The binder covered a surface made of strands, neighbouring loops and a helix on a GAF domain-containing protein from Herbidospora. This surface mixed hydrophobic side chains with charged ones. The binder was an antibody Fv, with heavy-chain residues marked H: and light-chain residues L:, numbered sequentially along each chain. Unprefixed residues belong to the target.

Target sequence: MSGPGVEFLLANVLQGVADLSGVDGAALRLLDDTDRLRMVGATDEDGWVLERAGCSALSVPLIEGREVIGELTLYTHERHEWSRSEVEKGARLGELVVVALEAMAGGRTESSASGQVR

Starting binder: VH: QVQLVQSGAEVKKPGSSVKVSCKASGGTLSRYAISWVRQAPGQGLEWMGGIIRVFGTLNYAQKFQGRVTITADESTSTAYMELSSLRSEDTAVYYCARGSPIAAAYSAWLFAALDIWGQGTTVTVSS VL: QSALTQPASVSASPGQSITISCTGTSSDVGYYDFVSWYQQHPGKAPKLLIFDVSKRPSGVSHRFSGSKSGNTASLTISGLQAEDEADYYCSSLDDSDKLVFGTGTKVTVL

Folding the sequences together gives this model.
């Protein structure tokens, strides 16, 4: 499910995550049907190219039930050592991202069910 | 129900290598941390390292760094552990085990708890 | 990295409770709350009993409980039964994100 509204909502969620984390940006990847991580959103251009030299990144697995569904990456544009408190905060923000993704999917599911002609 | 099925027992000479396979039955390995744990006769459990295929994560115990290579093949749902330069001290039962996905803030935490274990593979190293 | 210290053996009569200690350092047991416990019967693979210090996987008896204080984790088996006779191992994720097992404890039911 995708569209301008969903992309806008996701971008706002990721910006909120970055702001609350005190990091320079955030990026989201989701597993597709072939178990490959597919980039679905980022706060800026650097998030779309995470391989850039000099960036520090915290990889937060996104868990739904007992299954990895994706990865939230929190990044800084400078060298950064991640503290235990920052890692724990990342976990909480990852949980919020999962809730947000479920809400977006739930909204799409309800809309599709109502339509019956989609 | 997911099961981990390992390759059969092996007898090896010192200085050679062994490659043990671990295949998921009834599921996939790619979304889980897969660890290798060995147990020498009459001894305790020793973690060797592990892999998370979807993240490209490799995590090796320092003792085995340089001798162990852990890989995974998504198309066959099979993980592999290769131990080189074998010595008599490497005689052990080698287990693969799947990490339990928990609320994890960091991919390395996915190695913390091993909820599904293979049946073990006996590797004997003798002259 | 040194194995976590457990008593070599513990024994008790059916119906009694036992506690197995797992002592490490501030760099492992004392660093995270990622302590697990495993049961291993002779000739069998280990089975996860406890994770995250005190949580039980689905299907594990409430007779098994876990706790931690400082650098020492504990597994308690209440209402000891014959089938509880096995080897028990703790594990902890250390401050380098490596998994470290304990030395193991043989539980004997008298």
């Amino acid at each position: 499910m995708s569209g301008p509204g969903v992309e806008f909502l996701l971008a706002n969620v990721l910006q909120g995550v970055a702001d609350l984390s005190g990091v320079d940006g955030a990026a989201l990847r989701l597993l597709d049907d072939t178990d490959r991580l597919r980039m679905v959103g980022a706060t800026d251009e650097d998030g779309w190219v995470l391989e850039r030299a000099g960036c520090s990144a915290l990889s937060v697995p996104l868990i739904e039930g007992r299954e990895v569904i994706g990865e939230l990456t929190l990044y800084t544009h400078e060298r950064h050592e991640w503290s235990r408190s920052e890692v724990e905060k990342g976990a909480r923000l990852g949980e919020l991202v999962v809730v947000a993704l479920e809400a977006m999917a739930g909204g799409r599911t309800e809309s599709s069910a109502s339509g019956q002609v989609r | 129900q997911v099961q981990l099925v390992q390759s059969g027992a092996e007898v090896k000479k010192p200085g050679s290598s062994v490659k043990v396979s671990c295949k998921a039955s009834g599921g996939t390995l790619s979304r889980y941390a897969i660890s290798w744990v060995r147990q020498a006769p009459g001894q305790g459990l020793e973690w060797m390292g592990g892999i998370i295929r979807v993240f490209g994560t490799l995590n090796y115990a320092q003792k085995f760094q340089g001798r162990v290579t852990i890989t995974a093949d998504e198309s066959t749902s099979t993980a592999y552990m290769e131990l080189s330069s074998l010595r008599s001290e490497d005689t052990a039962v080698y287990y693969c085990a799947r990490g339990s996905p928990i609320a994890a803030a960091y991919s390395a935490w996915l190695f913390a708890a091993l909820d599904i274990w293979g049946q073990g593979t006996t590797v004997t190293v003798s002259s | 990295q040194s194995a976590l210290t457990q008593p070599a053996s513990v024994s008790a009569s059916p119906g009694q409770s036992i506690t197995i200690s797992c002592t490490g350092t501030s760099s492992d047991v004392g660093y995270y709350d990622f302590v697990s416990w495993y049961q291993q019967h002779p000739g069998k693979a280990p089975k996860l009993l406890i994770f995250d210090v005190s949580k039980r996987p689905s299907g594990v008896s409430h007779r098994f409980s876990g706790s931690k204080s400082g650098n020492t984790a504990s597994l308690t088996i209440s209402g000891l039964q014959a089938e509880d006779e096995a080897d028990y191992y703790c594990s902890s994720l250390d401050d380098s994100d490596k998994l470290v097992f304990g030395t193991g404890t043989k539980v004997t039911v008298l």

All structures and binding effects here were model predictions, and experiments might show something different. Each mutant carried two edits and was compared with the parent, the best design up to that point.

## Mutant 1

What asparagine in place of H:Ser30 and leucine in place of H:Ile102 produced was weaker predicted binding. In the parent, the serine in CDR-H1 had hydrogen-bonded to Asp35, while the isoleucine in CDR-H3 had only grazed Ile63. The mutant could not be placed reliably on the target. The longer asparagine may have fitted poorly beside Asp35, but either edit could have been responsible. The parent was kept.

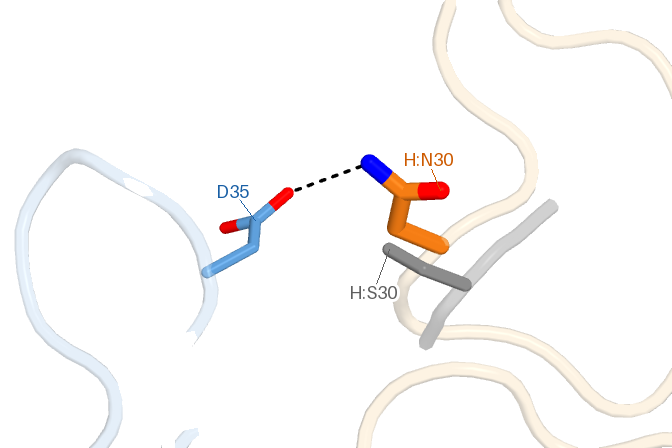
Asparagine in place of H:Ser30 near Asp35, with the old side chain gray, the new one orange and target residues blue. Throughout, dashed lines are the polar contacts of just the one model drawn; some don't hold up in repeat predictions, and the text doesn't count them.

## Mutant 2

For glutamate in place of H:Arg31 and arginine in place of H:Tyr106, the expected effect on affinity was detrimental. H:Arg31 had formed salt bridges with Asp35 and Glu67, lain against Leu31, and hydrogen-bonded to the backbone of Asp32 and Val68. H:Tyr106 had rested on Val87. No dependable binding geometry emerged, plausibly because one edit put a negative charge among acids and the other put a charge against a hydrophobic residue. Both were dropped.

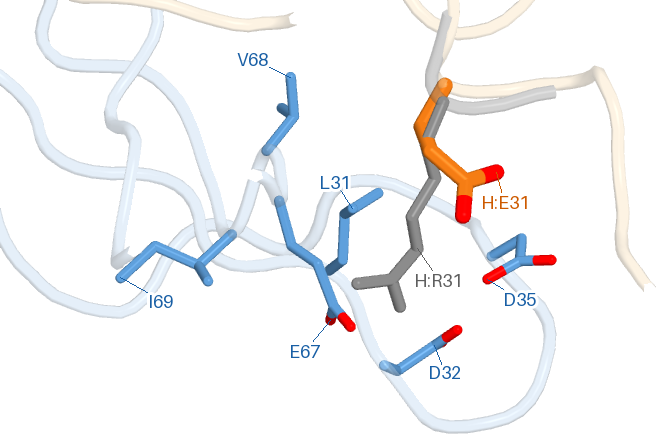
Glutamate in place of H:Arg31, shown with Leu31, Asp32, Asp35, Glu67 and Val68.

## Mutant 3

From what the model said, serine in place of H:Thr28 and tyrosine in place of H:Leu110 likely diminished binding. The threonine had been at the fringe of Asp35, whereas the leucine in CDR-H3 had sat against Pro61. The mutant's position was uncertain, so new contacts could not be read. A rigid, polar-tipped ring may have suited the leucine's site poorly. The parent stayed.

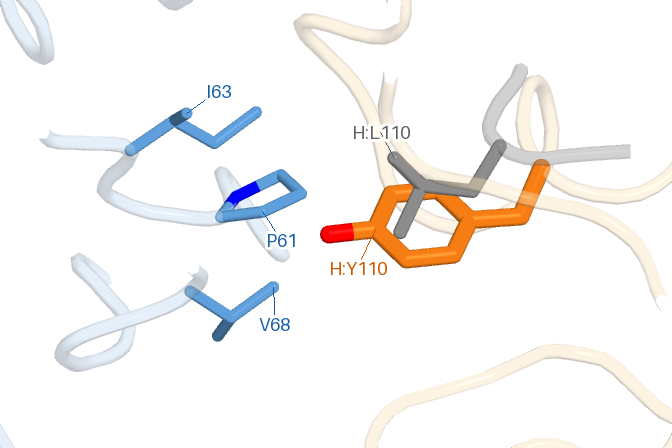
Tyrosine in place of H:Leu110, shown with Pro61, Ile63 and Val68.

## Mutant 4

Basically, glycine in place of H:Arg31 and leucine in place of H:Ala104 pushed predicted binding sharply downward. Glycine had no side chain to make the arginine's salt bridges. The alanine had lightly touched Val60, Pro61, Ile63 and Ala91, and a leucine may have been too bulky among them. The model found no convincing arrangement for the complex, and neither edit was kept.

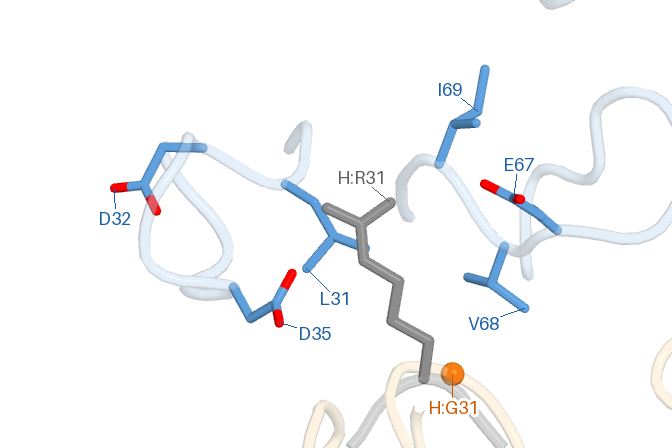
Glycine in place of H:Arg31, shown with Leu31, Asp32, Asp35, Glu67 and Val68.

## Mutant 5

Looking at arginine in place of H:Ser30 and methionine in place of H:Ala105, the computed binding verdict was strongly unfavorable. The serine had hydrogen-bonded to Asp35, and the alanine had nestled against Val87 and Ala91 on the helix. Arginine might seem a natural partner for Asp35, but both new side chains were much longer and may have lacked room. With no trustworthy placement, this remained conjecture. The parent was retained.

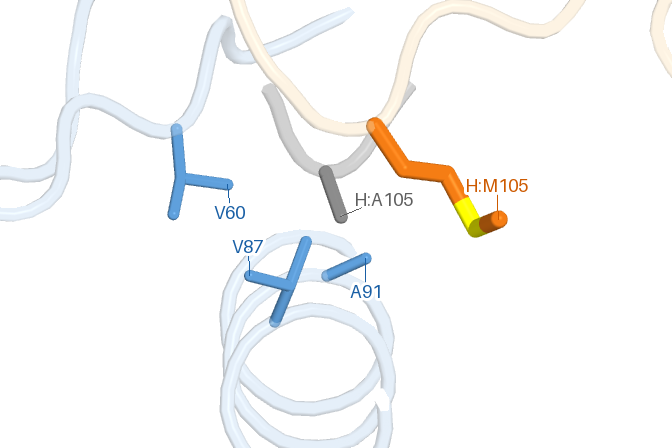
Methionine in place of H:Ala105, shown with Val60, Val87 and Ala91.

## Mutant 6

With valine in place of H:Ile102 and lysine in place of H:Ala103, the binder was predicted to bind more strongly. The alanine had scarcely reached Glu95, but the lysine lay along it and formed a salt bridge. The valine stayed peripheral, brushing Ile63 and Arg66.

Elsewhere, H:Tyr32 gained a hydrogen bond to Glu67, H:Ser100 a backbone hydrogen bond to Arg66, and H:Arg31 a backbone-to-backbone bond with Val68. H:Arg31 lost its bond to Asp32, and H:Pro101 its packing against Arg66. The new charge pair was a plausible source of the gain, though it was not tested alone. This mutant became the parent.

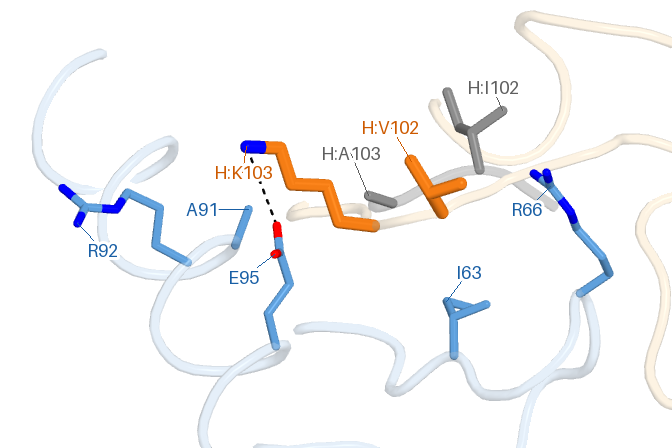
Valine in place of H:Ile102 and lysine in place of H:Ala103, shown with Ile63, Arg66 and Glu95.

## Mutant 7

What glutamate in place of H:Lys103 and leucine in place of H:Ala104 produced, in the model, was weaker binding. The salt bridge to Glu95 vanished, and the glutamate made only faint contact with that like-charged residue. The leucine leaned on Ala91, where the alanine had met Pro61. Farther off, H:Tyr32 let go of Glu67 and H:Arg31 lost its backbone bond with Val68. Charge reversal and added bulk could both have contributed, and both edits were discarded.

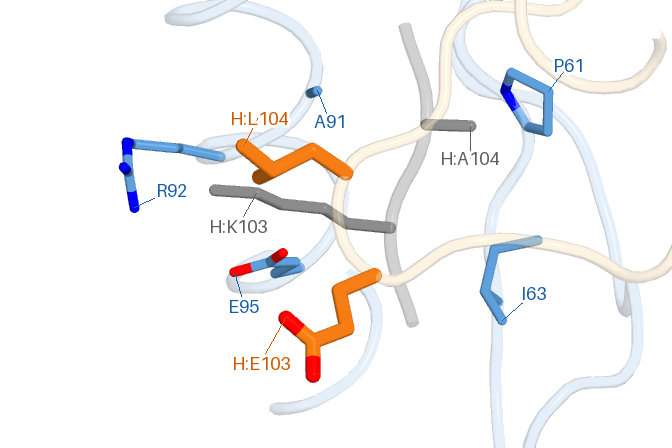
Glutamate in place of H:Lys103 and leucine in place of H:Ala104, shown with Pro61, Ala91 and Glu95.

## Mutant 8

For tryptophan in place of H:Arg31 and aspartate in place of L:Phe51, the predicted effect on affinity was severely detrimental. Tryptophan offered a broad surface but no charge to pair with Asp35 and Glu67. The framework phenylalanine had only skimmed Arg66, and an acid there evidently did not rescue the design. The complex could not be modelled with confidence, and the parent stood.

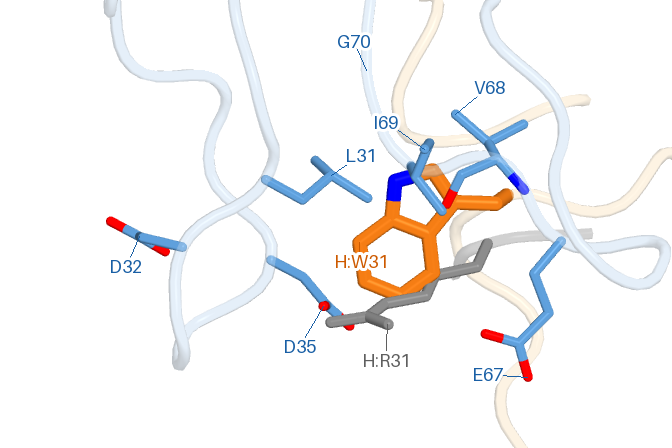
Tryptophan in place of H:Arg31, laid onto the parent's pose, with Leu31, Asp35, Glu67 and Val68.

## Mutant 9

From what the model said, glycine in place of H:Ala105 and isoleucine in place of H:Ser107 likely enhanced binding. The serine had hardly met Pro61, whereas the isoleucine settled against both Ser59 and Pro61. The glycine exchanged the alanine's packing on Val87 for light contacts with Ser59, Val60, Pro61, Val87 and Ala91. H:Trp109 gained contact with Glu88, while H:Arg31 lost its backbone bond with Val68.

The branched hydrophobic side chain probably covered the strand better, and glycine may have let the loop sit closer. Both edits were carried forward.

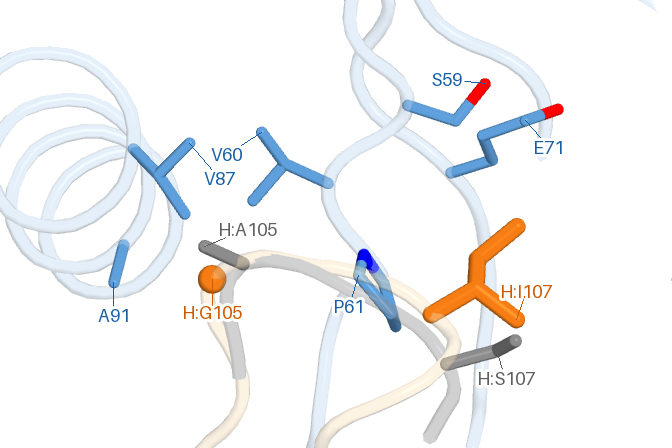
Glycine in place of H:Ala105 and isoleucine in place of H:Ser107, shown with Ser59, Pro61, Val87 and Ala91.

## Mutant 10

Basically, tryptophan in place of H:Tyr32 and methionine in place of H:Ile107 pushed expected binding downward. The tyrosine had lain against Glu67 and hydrogen-bonded to it, while the tryptophan merely brushed Arg66 and Glu67. H:Ser100 also lost its bond to Arg66. The methionine kept Ser59 and Pro61 and reached Glu71, and H:Phe55 gained Gly70, but this extra packing apparently did not make up for the missing hydrogen bonds. The parent was unchanged.

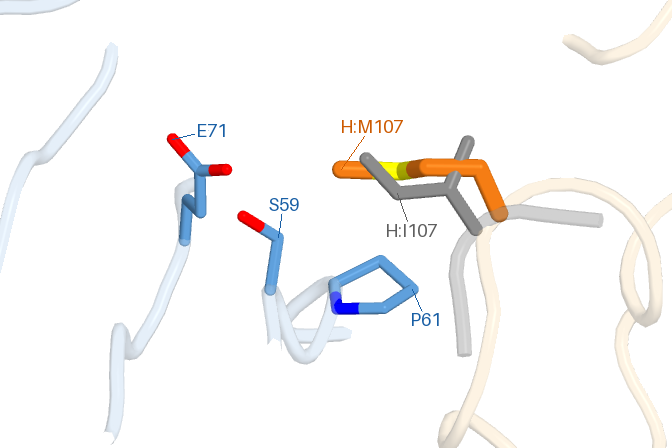
Methionine in place of H:Ile107, shown with Ser59, Pro61 and Glu71.

## Mutant 11

Looking at glutamine in place of H:Tyr106 and glutamate in place of H:Asp115, the predicted binding verdict was favorable. The glutamine kept the tyrosine's contact with Val87 but gave up Leu58. The glutamate preserved the salt bridge to Arg66, which also gained a hydrogen bond from the backbone of H:Pro101 and packing from H:Val102. The longer acid may have positioned Arg66 better against CDR-H3, although the contacts at the edited positions did not themselves explain the gain. This mutant became the parent.

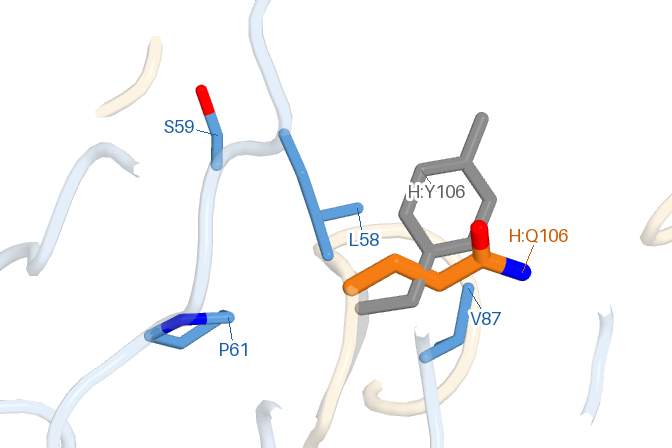
Glutamine in place of H:Tyr106, shown with Leu58, Ser59, Pro61 and Val87.

## Mutant 12

With leucine in place of H:Tyr32 and asparagine in place of H:Gln106, the binder was expected to bind more weakly. The asparagine still met Val87, but the leucine, lacking a hydroxyl, lost Glu67 and only grazed Val68. Arg66 lost its hydrogen bonds to H:Ser100 and H:Pro101 and its contact with H:Val102. New bonds from H:Arg31 to the Val68 backbone and between the backbones of H:Ile107 and Ser59 seemingly did not compensate. As in mutant 10, losing the tyrosine coincided with a looser hold on Arg66. Neither edit was kept.

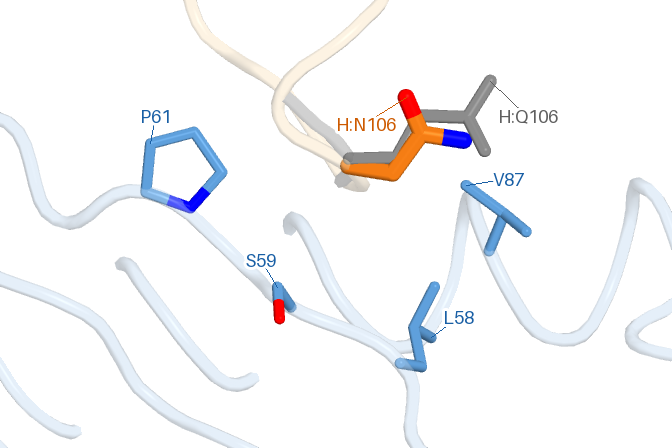
Asparagine in place of H:Gln106, shown with Leu58, Ser59, Pro61 and Val87.

## Mutant 13

What asparagine in place of H:Arg31 and arginine in place of H:Val54 produced was much weaker predicted binding. The asparagine lost both salt bridges and rested on Val68. In CDR-H2, the valine had contacted Leu31 and Asp35. The new arginine met Leu31 and Leu37 and bound Asp35 through a salt bridge and a hydrogen bond to its backbone.

The binder shifted, however. H:Val102 gained Pro61 and Val68, and H:Gln106 gained Leu58, but H:Ser30 lost its bond to Asp35 and H:Tyr32 lost Glu67. A positive charge supplied from another loop apparently could not stand in for one spanning both acids. The parent was kept.

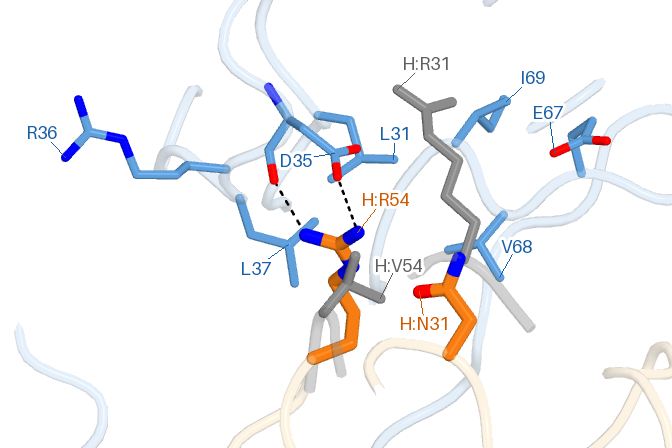
Asparagine in place of H:Arg31 and arginine in place of H:Val54, shown with Leu31, Asp35, Leu37, Glu67 and Val68.

## Mutant 14

For leucine in place of H:Ala104 and tyrosine in place of H:Ile107, the computed effect on affinity was heavily detrimental. The leucine met Val87 instead of Pro61, and the tyrosine made no consistent contact, giving up Ser59 and Pro61. H:Ser100, H:Pro101 and H:Val102 all lost interactions with Arg66. The two larger side chains probably unseated CDR-H3, and both were dropped.

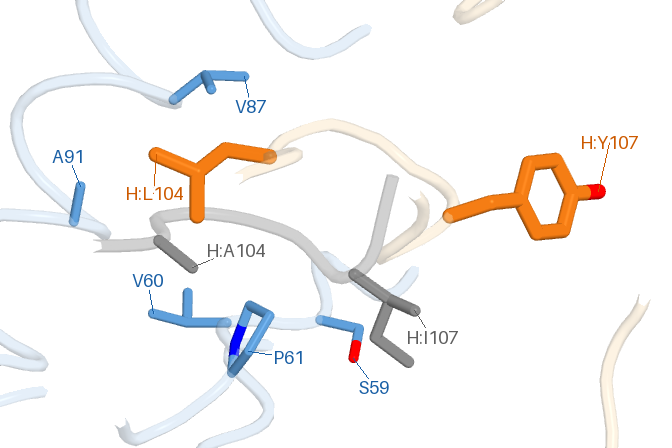
Leucine in place of H:Ala104 and tyrosine in place of H:Ile107, with the parent laid onto the new pose, near Ser59, Pro61 and Val87.

## Mutant 15

From what the model said, leucine in place of H:Val54 and proline in place of H:Leu110 likely diminished binding greatly. The valine had fitted against Leu31 and Asp35, and H:Leu110 against Pro61. No credible complex emerged. Proline restricts the backbone and may have distorted CDR-H3, while leucine may have crowded the valine's site. The parent remained.

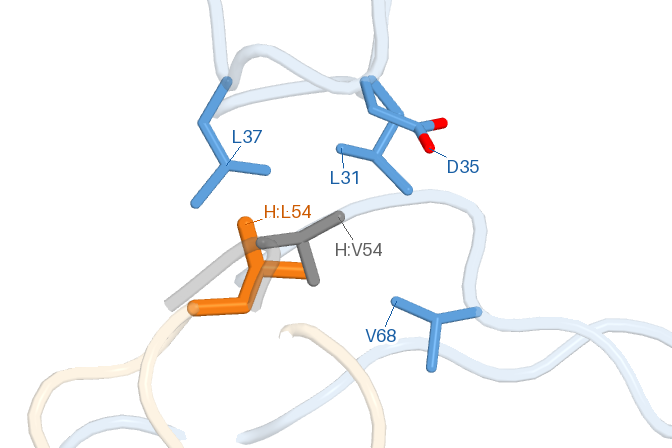
Leucine in place of H:Val54, shown with Leu31, Asp35, Leu37 and Val68.

## The final design and the target's preferences

The best design was mutant 11, which had a confidently modelled interface and was predicted to bind far better than the start. It carried H:Val102, H:Lys103, H:Gly105, H:Gln106, H:Ile107 and H:Glu115.

Final binder: VH: QVQLVQSGAEVKKPGSSVKVSCKASGGTLSRYAISWVRQAPGQGLEWMGGIIRVFGTLNYAQKFQGRVTITADESTSTAYMELSSLRSEDTAVYYCARGSPVKAGQIAWLFAALEIWGQGTTVTVSS VL: QSALTQPASVSASPGQSITISCTGTSSDVGYYDFVSWYQQHPGKAPKLLIFDVSKRPSGVSHRFSGSKSGNTASLTISGLQAEDEADYYCSSLDDSDKLVFGTGTKVTVL

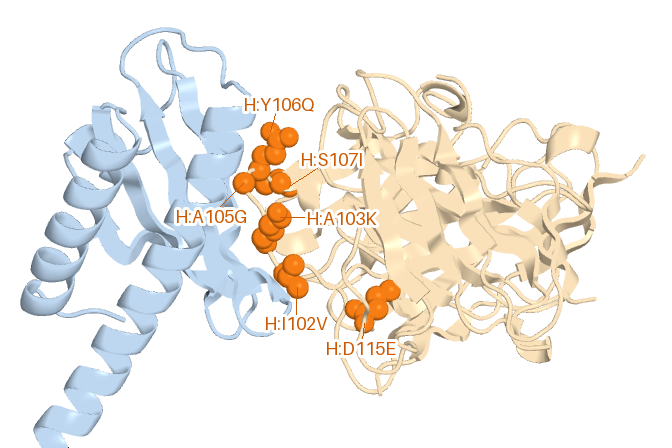
The whole final complex, with the target pale blue, the binder pale orange and side chains that differ from the start as orange spheres.

Because edits came in pairs, the preferences at single positions were inferences. At Asp35 and Glu67, the predictions favored H:Arg31 bridging both acids, flanked by the hydroxyls of H:Ser30 and H:Tyr32. Every mutant that replaced one of these three fared worse. At Arg66, they favored an acid at H:115 and backbone hydrogen bonds from H:Ser100 and H:Pro101. Near Glu95, lysine at H:103 was preferred, though its salt bridge was not among the final design's main contacts.

On the strands, the predictions favored hydrophobic cover: H:Val54 on Leu31, H:Phe55 across Leu37, Pro61 and Val68, and H:Ala104, H:Ile107 and H:Leu110 around Pro61. The helix was met by H:Gln106 and H:Trp109 at Val87, and by L:Tyr31 and L:Tyr32 at Arg84, although only H:106 among these was varied.

The predictions argued against acids at H:31 or H:103, larger side chains at H:54, H:104 or H:105, tyrosine at H:107 or H:110, and proline at H:110. Overall, they favored a compact CDR-H3 lying close to Pro61, with complementary charges and hydrogen bonds held in place around it.